Changes to a minibinder against a DPANN PIN-family toxin

The target was a putative PIN-family toxin from a toxin-antitoxin system of the DPANN archaea, or possibly one domain of it. Its binding site spanned helices and an adjoining strand, with a hydrophobic center and a charged, polar rim.

Target sequence: MKITVDTNILISATFWNGDSQKIIELVEEKKVILVLSKEILKEYAEVLQYKDVQEKVEKHKLALKHSILKIAQLSTIVEPHQKLSIIKDDPDDNIILECALEGKVDYIISQDKHLLKFNGFEGIKILTPKDFLQVFLKEKS

Starting 65-residue binder: QSPEENDVKLKKEFFIEEIAKLQGYVTKARDEEGDLAKAQRFQNQKEDHEATLAKIEAELARLQQ

Co-folded model of the target and the binder:
Amino acid sequence: MKITVDTNILISATFWNGDSQKIIELVEEKKVILVLSKEILKEYAEVLQYKDVQEKVEKHKLALKHSILKIAQLSTIVEPHQKLSIIKDDPDDNIILECALEGKVDYIISQDKHLLKFNGFEGIKILTPKDFLQVFLKEKS
Amino acid sequence: QSPEENDVKLKKEFFIEEIAKLQGYVTKARDEEGDLAKAQRFQNQKEDHEATLAKIEAELARLQQ
């Protein structure tokens, strides 16, 4: 079972206990294969460098659950060959679709309404973190 | 080249680029902003990335044997 996640899922898994963090645990346990691209990793690293994010980590001494180092090591990196412009209002959503298509993933995991509206893309299902965990539990049983 | 080797090469490229960015942040914080604590935080991140890059390079060398 292969997945691609959007950058907000990676951020959520880094800072909070929740469904996104549970999904990254499944990747860590090698029950799910995480497929990313350099573009997604660069965006994740960039968001982590925002002044507001850095100040919160320093001020509150947050123990990050994941890091750019760990996420990069846990993932399989692909290089998309096909550039898409399907979602004109959000170029970052096209980056997620390009990665998922190149990786031939089973699922895209996102909270983004633009992605979720597709209700499927090239045989790839687009699910929220909660819905993915429910699908995973049913396939396990 | 194998899919595993290609994956490791892409990770190497990513960390090289991030290390270069972090060095720029170190220099800016130190030389332009005069913020030595901020510069040290970026330097620590850079060193962690360099350690990870070294592991990635070792893995790539092993795969190419």

All structures and binding effects described here were predicted by computation, and none was measured experimentally.

On the binder's first helix, Leu10, Phe14 and Phe15 covered a target patch that included Leu41, Ile68, Leu69, Ala72 and Ile77. Binder Asp7 and Lys11 hydrogen-bonded to the target backbone, while Glu13 and Glu17 paired with target Lys38 and Lys42. From the second helix, Gln45 and His49 reached target Gln49 and Leu69. Each design changed the reference, meaning the best binder so far, beginning with this one.

1. The first design combined E18F, R41E, F42D and T52E. The old residues only grazed the target: Glu18 at Lys42 and Ala45, Arg41 at Glu58, Phe42 at Gln49, and Thr52 at Leu69 and Gln73. Computed binding went down sharply, and no reliable pose emerged. A glutamate facing target Glu58 may have been repelled, but the four changes could not be separated.

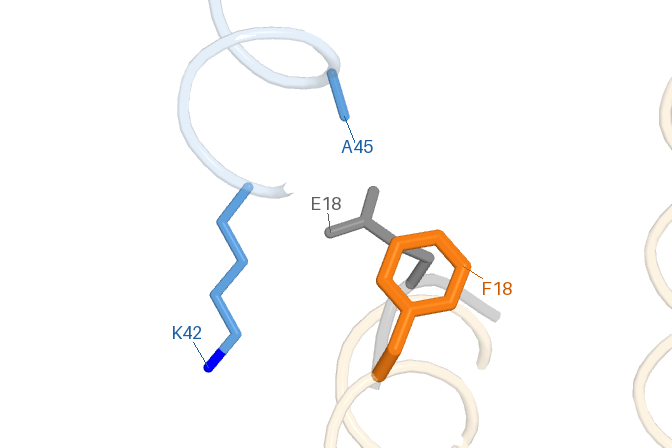
E18F overlaid on the reference pose, with the old side chain gray, the new one orange, and target Lys42 and Ala45 blue. The close-ups each come from a single predicted structure, whose polar contacts are dashed; the text goes by what most predictions agree on, which may be fewer bonds.

2. Next came Y25R, F42Y, N44D and T52E. Binder Tyr25 had rested against target Gln49, Phe42 and Thr52 made the light contacts just described, and Asn44 had no steady partner. This design ranked better and became the reference. Arg25 kept the Gln49 contact and formed a salt bridge with target Glu46, while Glu52 lay against target Leu69 and Gln73, hydrogen-bonding to the latter. Tyr42 and Asp44 added no contacts, so the new polar pairings seemed the likeliest source of the gain.

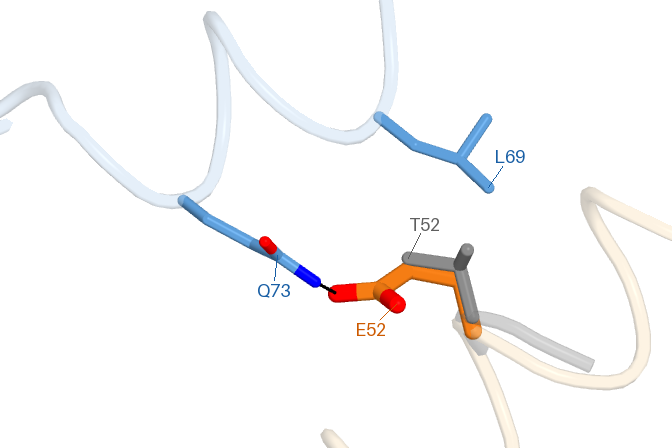
T52E beside target Leu69 and Gln73.

3. E18A, K21M, R41M and E52R replaced the lightly engaged Glu18 and three polar partners of the target: Lys21 had paired with Glu46, Arg41 with Glu58, and Glu52 with Gln73. The design was predicted to bind far worse and could not be placed with confidence. Methionine cannot form salt bridges, so losing two at once was a plausible cause.

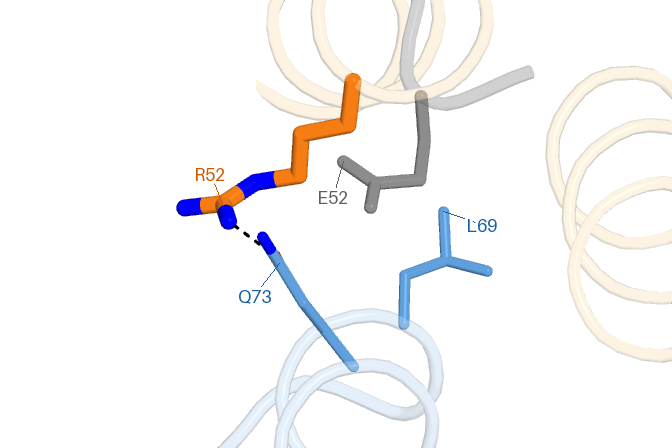
E52R with target Leu69 and Gln73.

4. N6L and D7S lay near the binder's amino terminus, where Asn6 made no lasting contact and Asp7 hydrogen-bonded to the backbone of target Ile77. Computed binding went up, and both changes entered the reference. Ser7 kept the hydrogen bond and also nestled against Ile77, while Leu6 stayed off the target. A small hydroxyl may have suited the strand better than a carboxylate, though leucine could also have stabilized the helix.

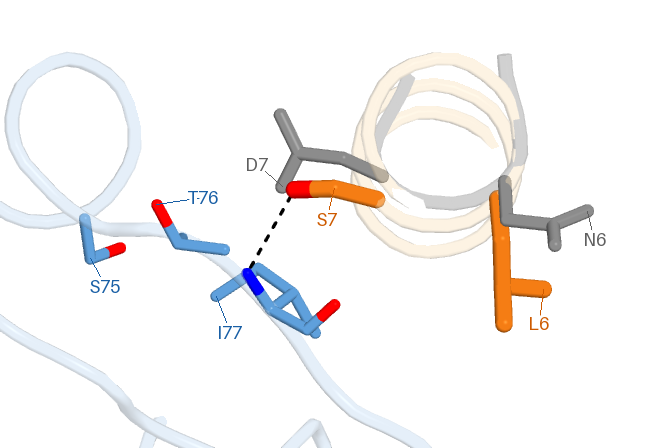
D7S and N6L near target Ser75, Thr76 and Ile77.

5. E18H and E57K changed a glutamate that brushed target Ala45 and another with no steady partner. The pair was computed to be strongly unfavorable. His18 still brushed Ala45, and binder His49 even gained a contact with target Ile68, so the contacts did not explain the loss.

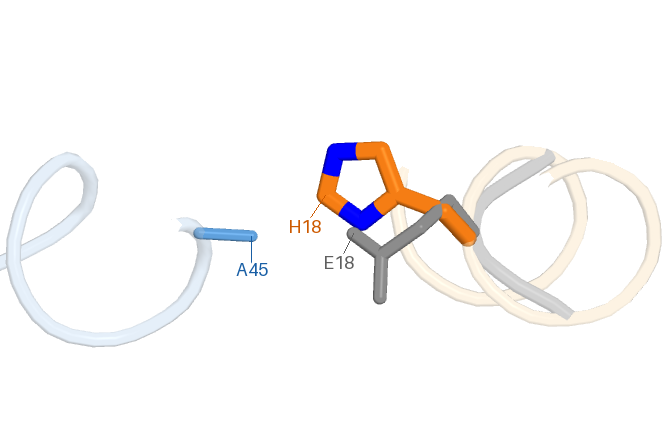
E18H next to target Ala45.

6. E17Q was paired with D48Y. Binder Glu17 had formed salt bridges with target Lys38 and Lys42, whereas Asp48 only skimmed target Leu69. The design ranked far worse, with no dependable pose. Glutamine has glutamate's shape without its charge, which pointed to the lost bridges, although the bulky tyrosine could have contributed.

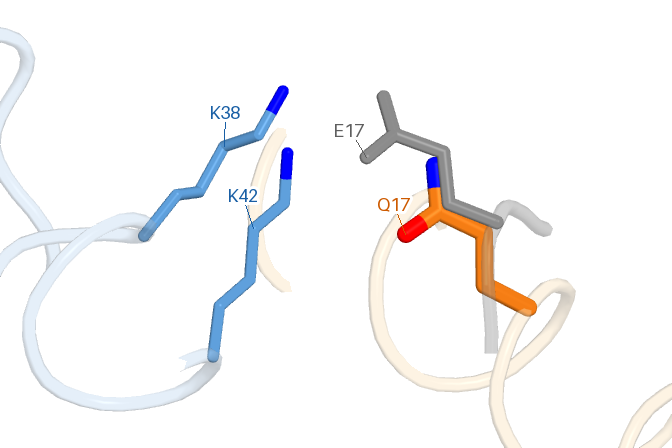
E17Q with target Lys38 and Lys42.

7. L10D and E18R replaced a leucine seated among target Lys38, Ile77, Val78 and Glu79, and the glutamate near target Ala45. Computed binding went down steeply, leaving the binder's position uncertain. Aspartate would put a charge against nonpolar atoms and close to target Glu79, probably a costly combination. The part played by Arg18 was unresolved.

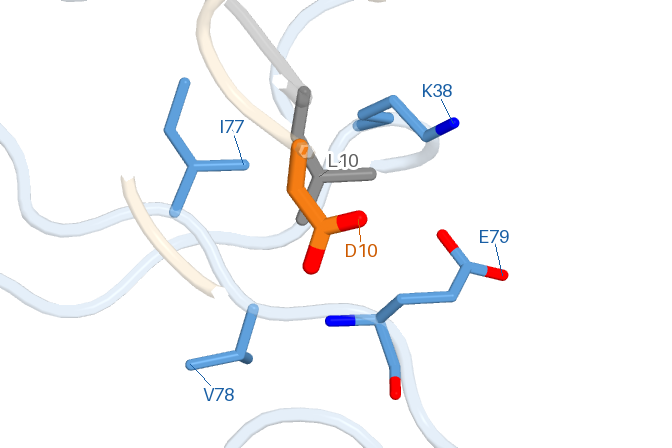
L10D among target Lys38, Ile77, Val78 and Glu79.

8. This design carried F14L and R25L. Binder Phe14 had pressed against target Leu41, Lys42 and Ile68, and Arg25 in the current reference contacted only target Gln49. The result ranked far worse. Leu14 touched target Lys38, Leu41 and Lys42 but no longer Ile68, Leu25 had no steady partner, and binder Ser7 lost its packing against target Ile77. Leucine was probably too short to fill the ring's place, though it was not tested alone.

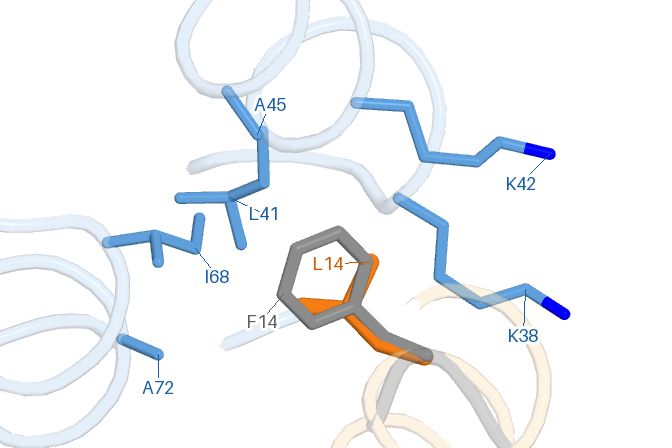
F14L with target Lys38, Leu41, Lys42, Ala45, Ile68 and Ala72.

9. F14N and E18D replaced the same ring over target Leu41, Lys42 and Ile68, and shortened the acid beside target Ala45. The design was predicted to bind much worse, and its pose was unreliable. A small polar amide would presumably have left the hydrophobic patch poorly covered, and both new residues are weaker helix formers.

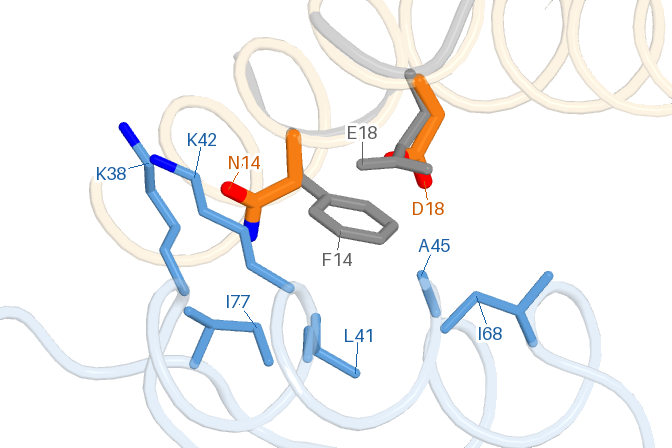
F14N and E18D overlaid on the reference pose, near target Leu41, Lys42, Ala45 and Ile68.

10. L10M, E13S, E17N and Y42Q came together. Binder Leu10 had lain against the target strand, Glu13 paired with target Lys38, Glu17 with both Lys38 and Lys42, and Tyr42 grazed target Gln49. The set was computed to be highly unfavorable and gave no trustworthy pose. Removing both acidic partners of the lysines was the likeliest cause, leaving open whether methionine could serve at position 10.

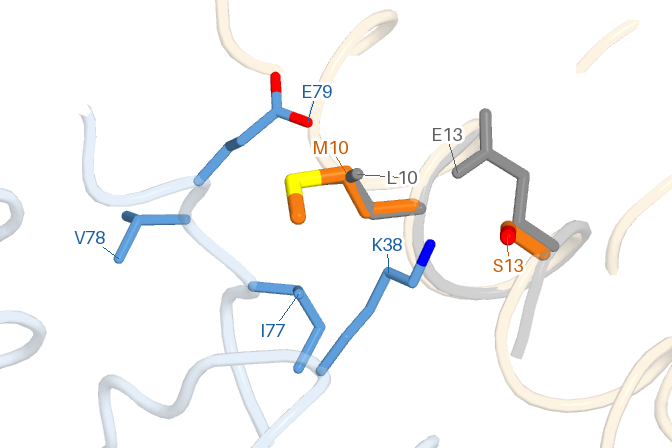
L10M and E13S overlaid on the reference pose, with target Lys38, Ile77, Val78 and Glu79.

11. The changes here were L10R, K11F, K21R and E52M. Binder Leu10 and Lys11 had both contacted target Ile77, with Lys11 also hydrogen-bonding to the backbone of target Ala72 and Ser75. Lys21 lightly touched target Glu46, and Glu52 bonded to target Gln73. Computed binding went far down, without a reliable pose. Phenylalanine cannot supply lysine's hydrogen bonds, and arginine at position 10 probably sat badly beside target Lys38.

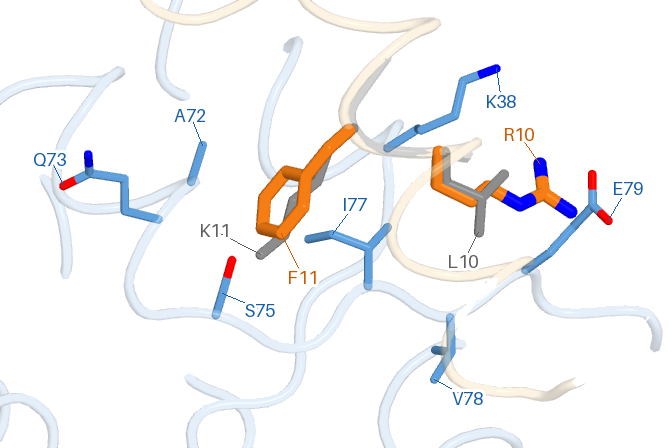
K11F and L10R overlaid on the reference pose, near target Lys38, Ala72, Ser75 and Ile77.

12. E18Y, H49S, E52I and E57K followed. Binder Glu18 had skimmed target Ala45, His49 leaned on target Leu69, Glu52 engaged target Leu69 and Gln73, and Glu57 had no regular partner. The design ranked worse. Tyr18 settled against target Ala45 and Ile68, and binder Tyr42 gained a hydrogen bond to target Gln49. However, Ser49 scarcely reached Leu69, Ile52 kept its packing without the Gln73 bond, and binder Lys11 lost its bond to target Ala72. These losses apparently outweighed the gains, though E57K may also have mattered.

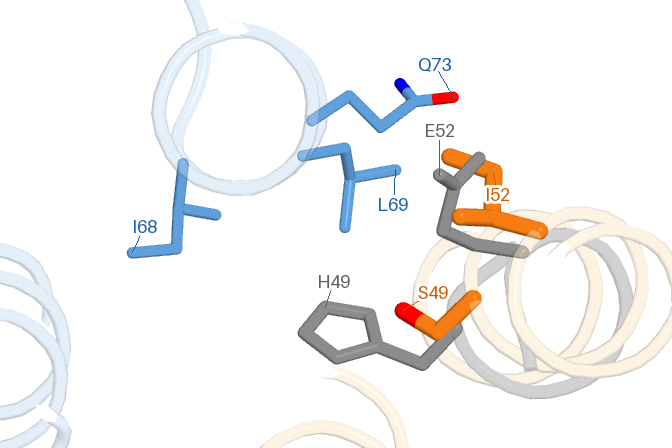
E52I and H49S with target Ile68, Leu69 and Gln73.

13. V8I and R25A changed a valine with no steady target contact and the arginine lying against target Gln49. Computed binding was about unchanged, and the reference stood. Neither new residue made a lasting contact. Arg25 therefore seemed dispensable, which suggested that F14L caused most of the loss in design 8.

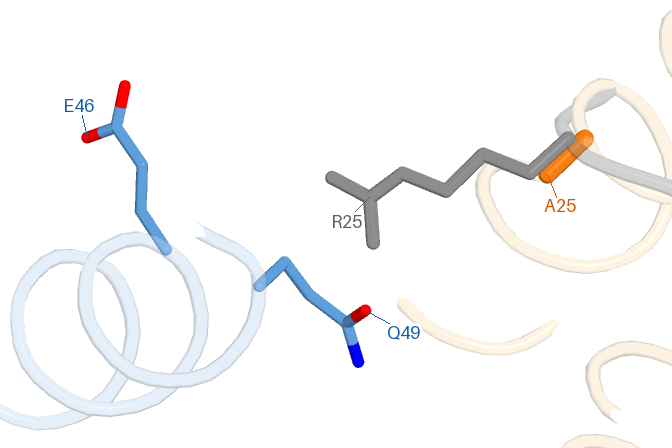
R25A near target Glu46 and Gln49.

14. H49M and E50L replaced the histidine against target Leu69 and a neighboring glutamate with no consistent partner. The design ranked about level with the reference and was not kept. Met49 only brushed target Ile68 and Leu69, and Leu50 stayed clear, so histidine itself appeared unnecessary here.

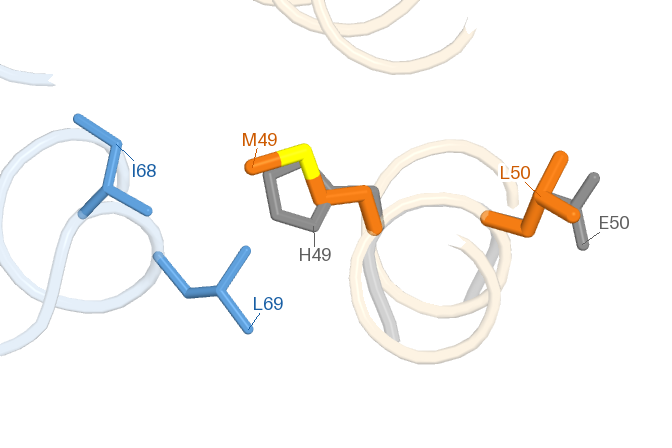
H49M and E50L near target Ile68 and Leu69.

15. E13L, E18K, Y42L and D48E were combined. Binder Glu13 had formed a salt bridge with target Lys38, while the other three grazed target Ala45, Gln49 and Leu69, respectively. The design was predicted to bind far worse, and no convincing pose was found. Removing an acid while adding positive charge near the target lysines probably spoiled the charge match.

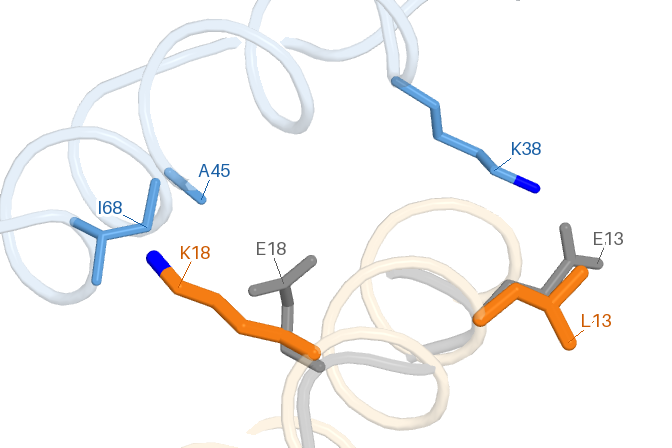
E13L and E18K with target Lys38, Ala45 and Ile68.

16. E18Q and K21T altered two residues in faint contact with target Ala45 and Glu46, respectively. Computed binding held roughly steady, and the reference was retained. Gln18 skimmed target Lys42 and Ala45, Thr21 had no stable contact, and binder Phe14 picked up target Lys38. Neither original charge seemed essential, at least when both were removed together.

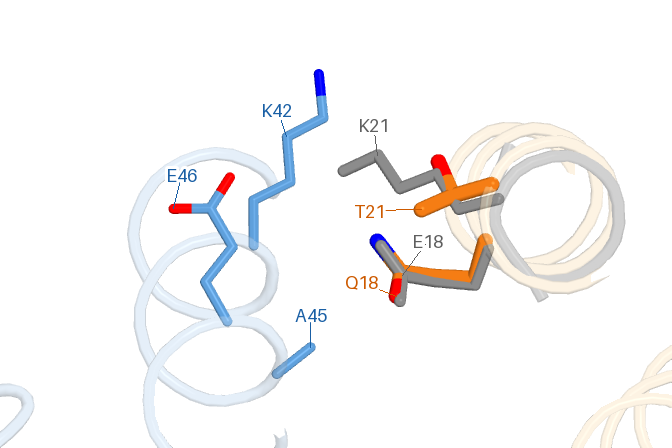
E18Q and K21T near target Lys42, Ala45 and Glu46.

Design 4 was the best overall, carrying N6L, D7S, Y25R, F42Y, N44D and T52E. It was predicted to bind far better than the start, with a confidently modelled interface.

Final sequence: QSPEELSVKLKKEFFIEEIAKLQGRVTKARDEEGDLAKAQRYQDQKEDHEAELAKIEAELARLQQ

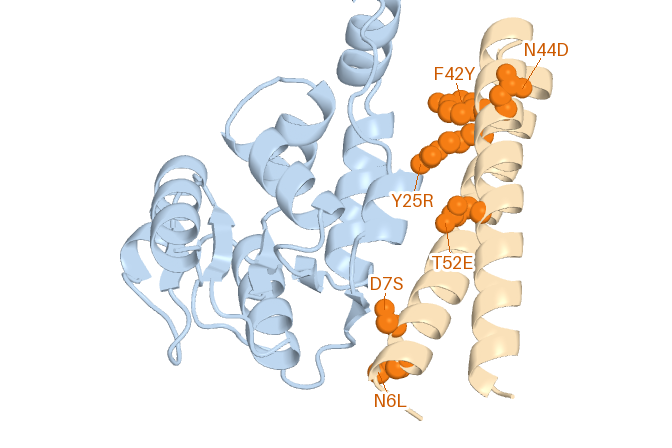
The final complex, with the target pale blue, the binder pale orange, and side chains that differ from the start as orange spheres.

The predictions favored a hydrophobic center on the binder's first helix: Leu10 against the target strand, an aromatic ring at 14 reaching target Ile68, and Phe15, which was never varied, over target Leu69 and Ala72. Around it they favored acids at 13 and 17 for target Lys38 and Lys42, with Ser7 and Lys11 bonding to the target backbone. On the second helix, Arg41, Gln45 and Glu52 supplied polar partners for target Glu58, Gln49 and Gln73.

Binder positions 21, 25 and 49 tolerated some replacement, whereas at 18 only glutamine appeared without a computed loss. The predictions argued against charge at 10, smaller side chains at 14, and removing acids or adding positive charge opposite the target lysines. Because every design combined changes, these preferences for individual positions remained inferences.